# Interface edits in a minibinder against NADH-quinone oxidoreductase subunit E

A loop arginine stood out on the target, NADH-quinone oxidoreductase subunit E: its backbone paired with a strand of the 76-residue starting minibinder, while its side chain formed a salt bridge to a binder helix. All structures were predicted, and all binding outcomes were computed from them rather than measured.

Target sequence: MSDRNSTTKLLPLPLPEDRAGRMVLVAMRRMAAHGIRDAHAAMVMLDLFGARFRRPLVLLRAFMVEFARASQRSIKVAPCCSLRMTEDEGKLLDALRFAASEPALAEDLLARLSGSPCVCEPLSAAAVFGRALEEWELARV

Starting binder: SPDQVVHVTDERGRPMILYIWLDENGEVVRKELEPEDDPDWDPNNPLPGDPDDPDGIFDFGRPRLRNSTLEDILAV

Here is the predicted structure of the unmutated complex.
Amino acid sequence: MSDRNSTTKLLPLPLPEDRAGRMVLVAMRRMAAHGIRDAHAAMVMLDLFGARFRRPLVLLRAFMVEFARASQRSIKVAPCCSLRMTEDEGKLLDALRFAASEPALAEDLLARLSGSPCVCEPLSAAAVFGRALEEWELARV
Amino acid sequence: SPDQVVHVTDERGRPMILYIWLDENGEVVRKELEPEDDPDWDPNNPLPGDPDDPDGIFDFGRPRLRNSTLEDILAV
């Protein structure tokens, strides 16, 4: 195992500690590789959200499309089975998590990630998705 | 009959229907993935199946994502 340093540099982050973060990451990885209508991504969202999965699925699809349209940078995504994350994946997940509660932070993350000064469309999609995730988390109790 | 139906695609872009059965708690008890009969889908012209980067790391948001339509987003 003489040259793991180059792979470690590409995947510096551990997977999210929470199940929801890990599952959203898998869905994003699937959509990035196979398109936003990917069946596996839909099934992952179903497993996460249960009966109410359709709305967060549509919102995540919208985020993926809007961010892809805004980005001026190459965004590095790992295979869906990877046990670690790229820095870019980390910023994507953080943007989704903070867009509703801390939109200035999410905006800064998306701007740095995209290399674009204008990220209002992906930020808006991220905020609506983030609210849906918060509502789901509160409903679980 | 199924509780929910979702219009999705397989990894080659073939239109599929995901049928879902849920219990009273909203947990999935059964799901089936079946081809959708789509007269416009050409099995001899699937989506380009270009493999990702040989190292497994690839660039997100290439033309496939950027060119997605509102119909693709709302296909549920």

Each candidate was built on and compared with the template, the best design up to that point.

## D72N

Binder D72, in helix 2, formed that salt bridge with target R37, lay against target I36 and hydrogen-bonded through its backbone to target R61. The candidate underperformed in silico. N72 kept no stable contact and the binder shifted, suggesting that a similar shape could not replace the negative charge.

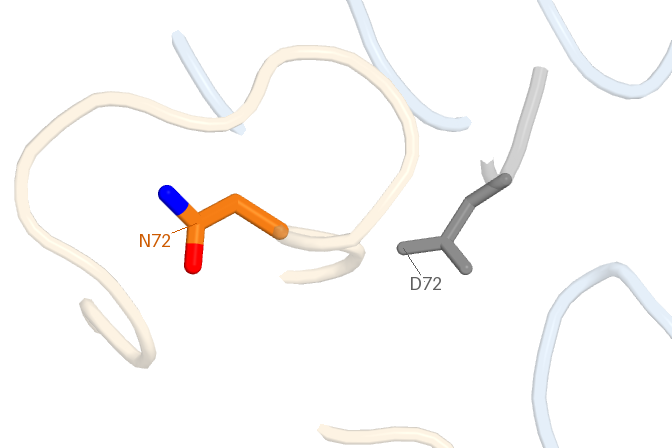
D72N, with the template overlaid on the new pose and no target residue near enough to draw (close-ups show old side chains gray, new ones orange and target residues blue). Only one of the repeated predictions is pictured each time, with dashes for its possible hydrogen bonds; a bond that most other predictions lack is treated as absent in the text.

## D72F

Phenylalanine replaced the same aspartate beside target I36 and R37. The modelled interaction got weaker. The binder adopted a different pose, with F72 against target P79, probably because the salt bridge no longer held helix 2 in place.

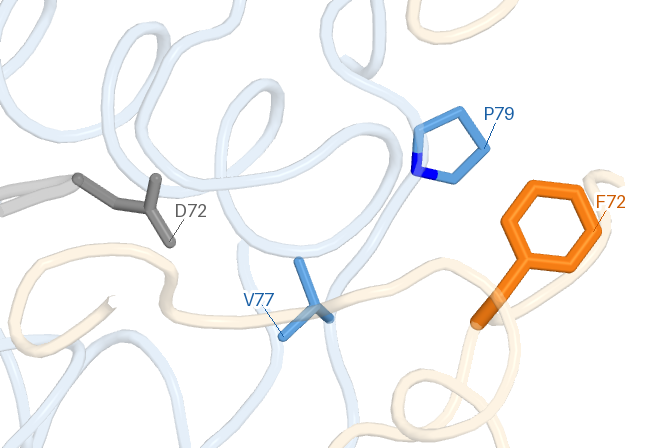
D72F with target V77 and P79, the template overlaid on the new pose.

## I57Y

Binder loop residue I57 touched target L10, L11, K76 and A78. Tyrosine left predicted binding essentially unchanged. It still reached target L10 and K76, which apparently sufficed.

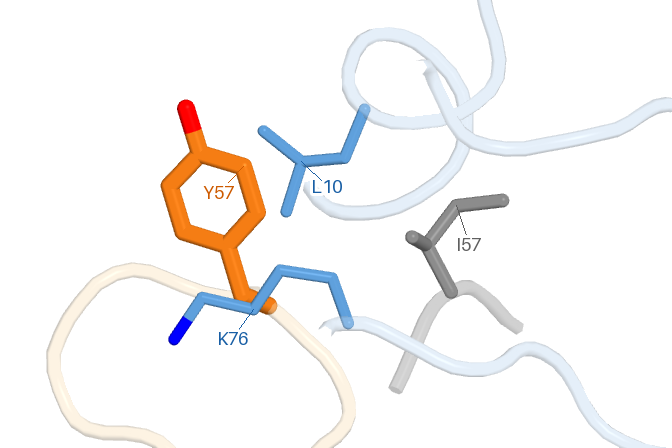
I57Y with target L10 and K76, the template overlaid on the new pose.

## V8W/F58V

Binder V8, in strand 1, rested on target A39, and loop residue F58 on target A32, A33 and V77. This candidate performed much like the template in silico. W8 added target A42 and a hydrogen bond to the target R37 backbone, but binder T9 lost its backbone pairing. V58 preserved the backbone bond to target V77. Gains and losses may have cancelled.

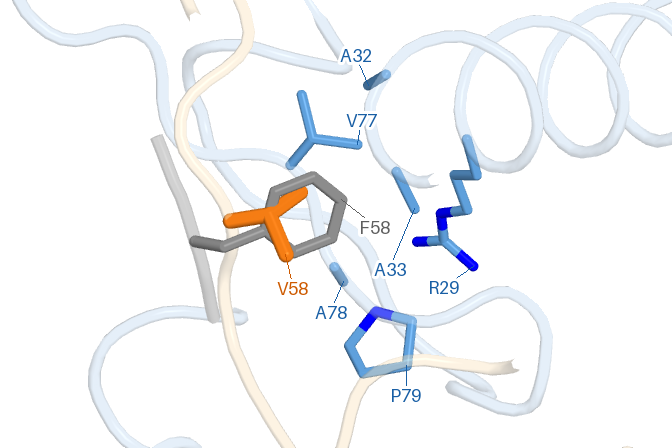
F58V with target R29, A32, A33, V77, A78 and P79.

## K31R/F60W

Binder K31, in strand 3, formed a salt bridge with target D47, while loop residue F60 occupied a hydrophobic pocket of target M64, F67, A68, I75, V77 and L92. The candidate outperformed the template in silico and replaced it.

R31 kept the bridge and added target M43. W60 stayed in the pocket, gaining target A32 but losing A68 and L92. Binder D53 also formed polar contacts with target R30 and H34. Any of these could have helped, and neither edit was tested alone.

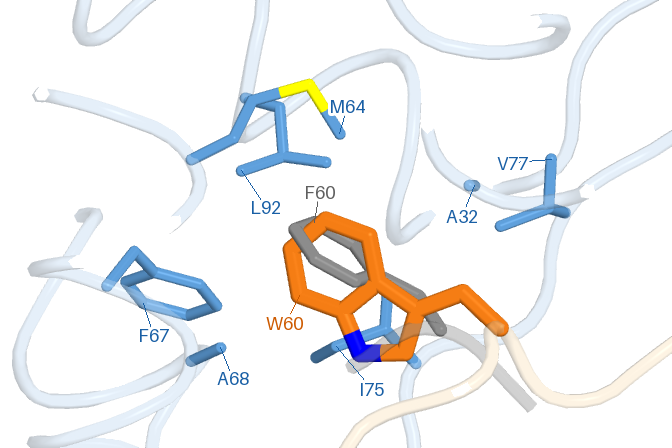
F60W with target A32, M64, F67, A68, I75, V77 and L92.

## R64L

Binder R64, in helix 1, lay against target H34 and G35 and hydrogen-bonded to the target A33 backbone. The modelled interaction held steady, and the edit was not kept. Leucine retained the packing without the hydrogen bond, which therefore seemed dispensable.

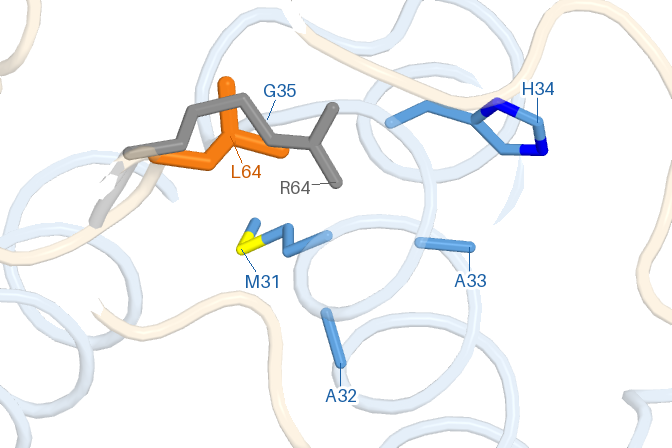
R64L with target M31 through G35.

## D72L/A75D

Binder D72 and A75 both touched target R37 and bonded through their backbones to target R61. Editing the pair weakened the modelled interaction. L72 had no lasting partner, and D75 only grazed target R54. The result fitted a need for aspartate at position 72 that a nearby acid could not meet, although A75D may have done its own harm.

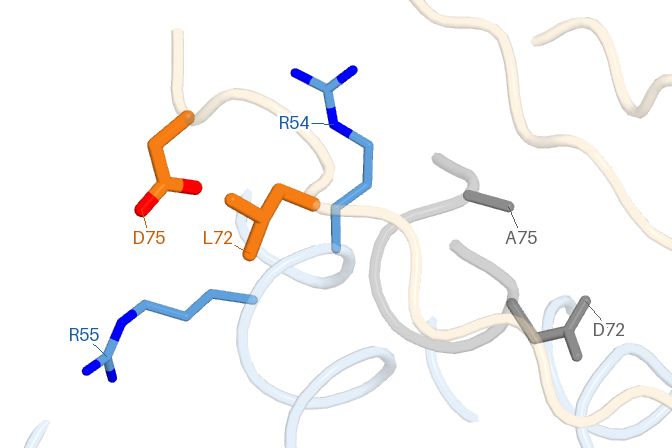
D72L/A75D with target R54 and R55, the template overlaid on the new pose.

## I57P

In this template, binder I57 contacted target L10, L11 and K76. Proline underperformed in silico. It made no consistent contact, and binder D53 and P54 lost their hold on target R30, H34 and A33. Its constrained backbone may have bent the loop away.

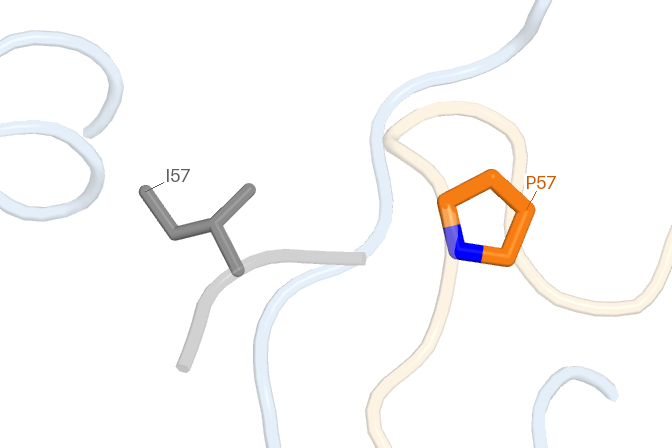
I57P, with the template overlaid on the new pose and no target residue within drawing range.

## R64H

Histidine replaced the binder arginine beside target A33, H34 and G35. Computed binding stayed about level. H64 had no stable contact, while the backbone of binder D50 gained a hydrogen bond to target H34. As with leucine, this side chain appeared to matter little.

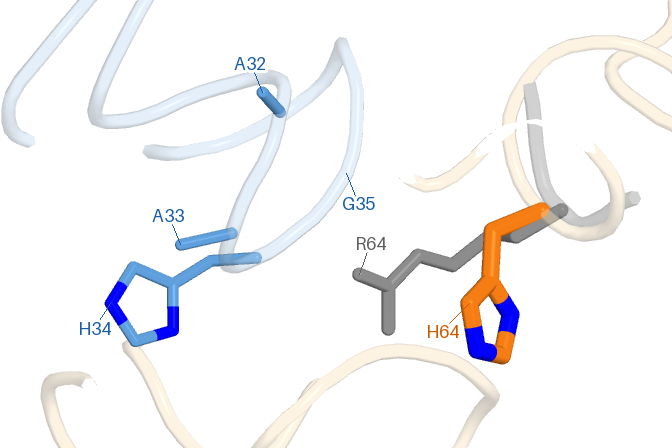
R64H with target A32 through G35.

## V8Y/R64L/R66A/I73Y

Binder V8 touched target A39, and binder R64 touched target H34 and G35. Binder R66 lay along target A68 and R69, and binder I73 sat among target I36, A62 and V65. The candidate underperformed by a wide margin in silico. No reliable pose emerged, so contacts could not explain the loss. Crowding by Y73 was one possibility, and only R64L had been tested alone, with little effect.

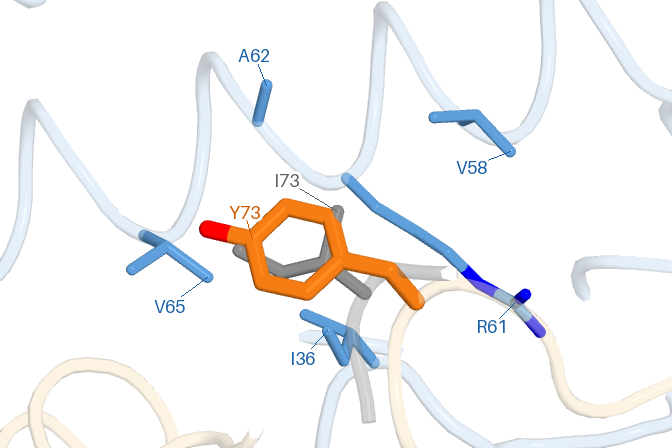
I73Y with target I36, V58, R61, A62 and V65.

## V8G

This edit removed the strand 1 side chain that rested on target A39. The modelled interaction got stronger, and V8G was carried forward. G8 only brushed target R37 and A39, but binder M16 and L18 reached target A39 and A42, respectively, and binder E11 formed a salt bridge with target R30. Although binder Q4 and T9 lost contacts, glycine may have let the sheet settle more favorably. Tryptophan had been tolerated alongside F58V, so simple crowding seemed an incomplete explanation.

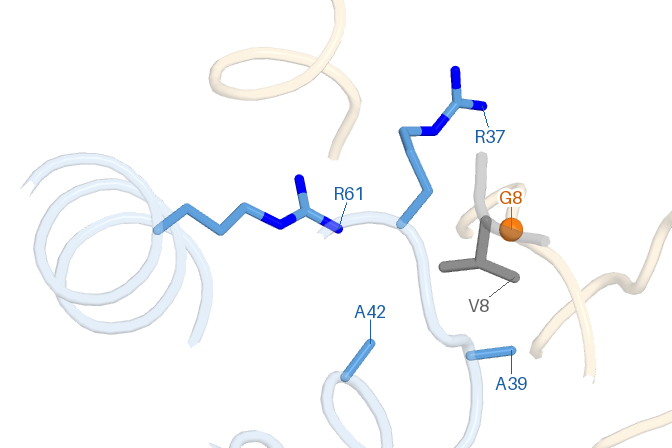
V8G with target R37, A39, A42 and R61.

## I57P/F58S/G61N/P63H

Binder I57 contacted target L10, L11, K76 and A78, and binder F58 contacted target A32, A33 and V77. Binder G61 and P63 had no regular partners. Together, the edits outperformed the template in silico, and all were retained.

P57 now lay against target L10, L11 and T86. S58 kept the backbone bond to target V77, N61 added one to target A32, and H63 remained unengaged. Because I57P alone had hurt an earlier template, its effect probably depended on its surroundings. No single edit could be credited.

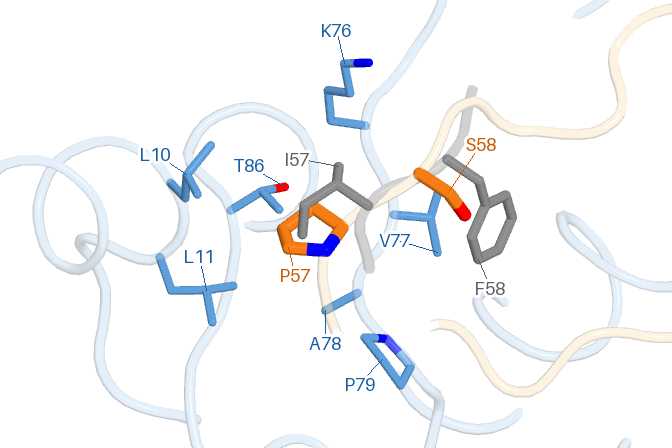
I57P/F58S with target L10, L11, K76 through P79, and T86.

## N61F/I73D

Binder N61 bonded to the target A32 backbone, and binder I73 filled the patch formed by target I36, A62 and V65. The modelled interaction became far weaker. In a shifted pose, F61 found packing that included target M31, I36 and M64, whereas D73 disengaged. A charge on a hydrophobic patch was a likely cause, though F61 may also have displaced the binder.

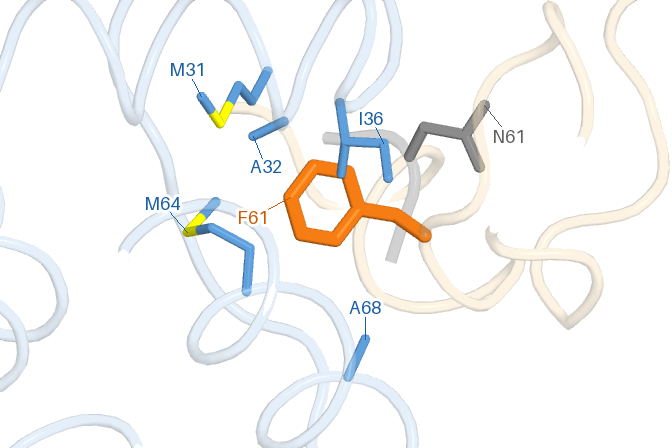
N61F with target M31, A32, I36, M64 and A68, the template overlaid on the new pose.

## R62T

Binder R62, in helix 1, leaned on target Q72. Threonine made little difference in silico and was not adopted. It touched target A68 instead, while binder W60 traded target S71 and S74 for M64, V77 and L92, apparently an even exchange.

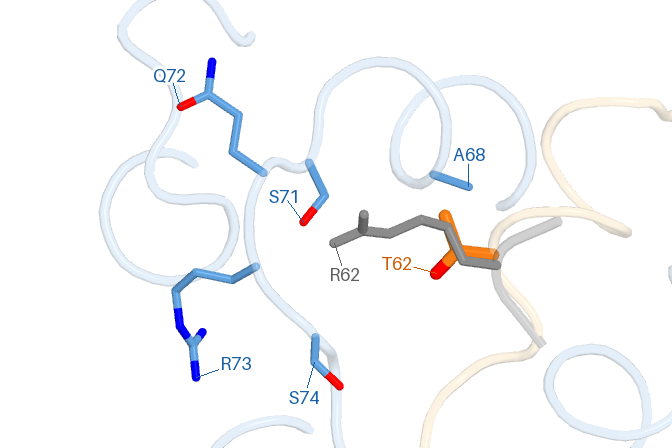
R62T with target A68 and S71 through S74.

## I20N/R31H/W60L/N61W

Binder I20, in strand 2, covered target L46 and F53, and binder R31 paired with target D47. Binder W60 lay by target F67 and I75, and binder N61 bonded to target A32. The candidate underperformed heavily in silico. Its pose was too uncertain to interpret, but lost hydrophobic packing at position 20, a lost salt bridge at 31 or bulk at 61 could each have contributed.

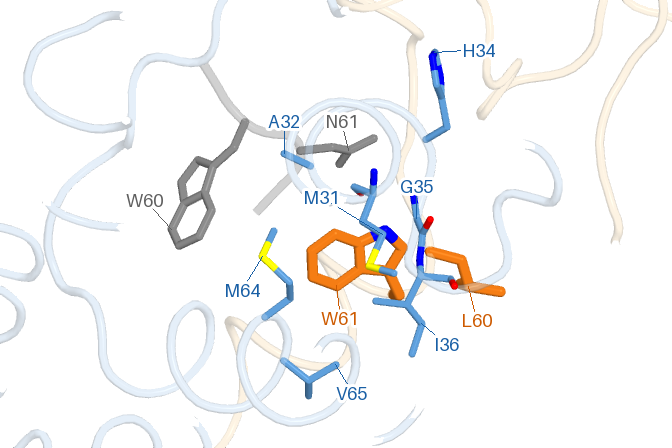
W60L/N61W overlaid on the template's pose, with target M31, A32, H34, G35, I36, M64 and V65.

## W60L

Binder W60, which contacted target F67, A68, S71, S74 and I75, was edited alone. Predicted binding was comparable, and tryptophan stayed. L60 touched target A32, F67, I75 and V77 and kept the backbone bond to I75. A smaller hydrophobic residue thus seemed sufficient, making W60L an unlikely sole cause of the preceding loss.

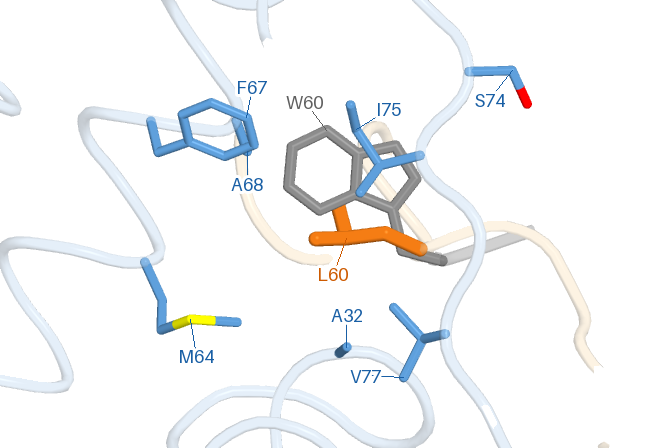
W60L with target A32, M64, F67, A68, S74, I75 and V77.

## V8G/K31R/I57P/F58S/F60W/G61N/P63H

The best design carried these edits. It far outperformed the starting binder in silico, and its interface was predicted with confidence.

Final binder: SPDQVVHGTDERGRPMILYIWLDENGEVVRRELEPEDDPDWDPNNPLPGDPDDPDGPSDWNRHRLRNSTLEDILAV

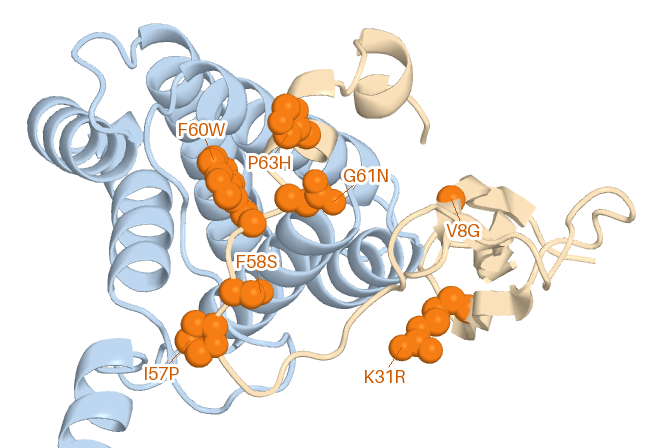
The final complex, with the target pale blue, the binder pale orange and side chains that differ from the start as orange spheres.

## What the predictions favored

The clearest preference was for aspartate at binder position 72, facing target R37, as every candidate that replaced it underperformed in silico. The predictions also favored isoleucine at 73 against target I36, A62 and V65, a hydrophobic residue at 20 against target L46 and F53, and a basic residue at 31 near target D47, although that evidence came only from combined edits.

Backbone pairing ran from binder T9 to target R37 and A39, and from binder positions 58, 60 and 61 to target V77, I75 and A32, respectively. Position 60 accepted aromatic or aliphatic hydrophobic side chains, glycine was preferred to valine at 8, and 62 and 64 tolerated change.

The predictions argued against losing the charge at 72 and, less certainly, against charged or bulky residues at 73, large aromatics at 61, and proline at 57 without accompanying loop edits.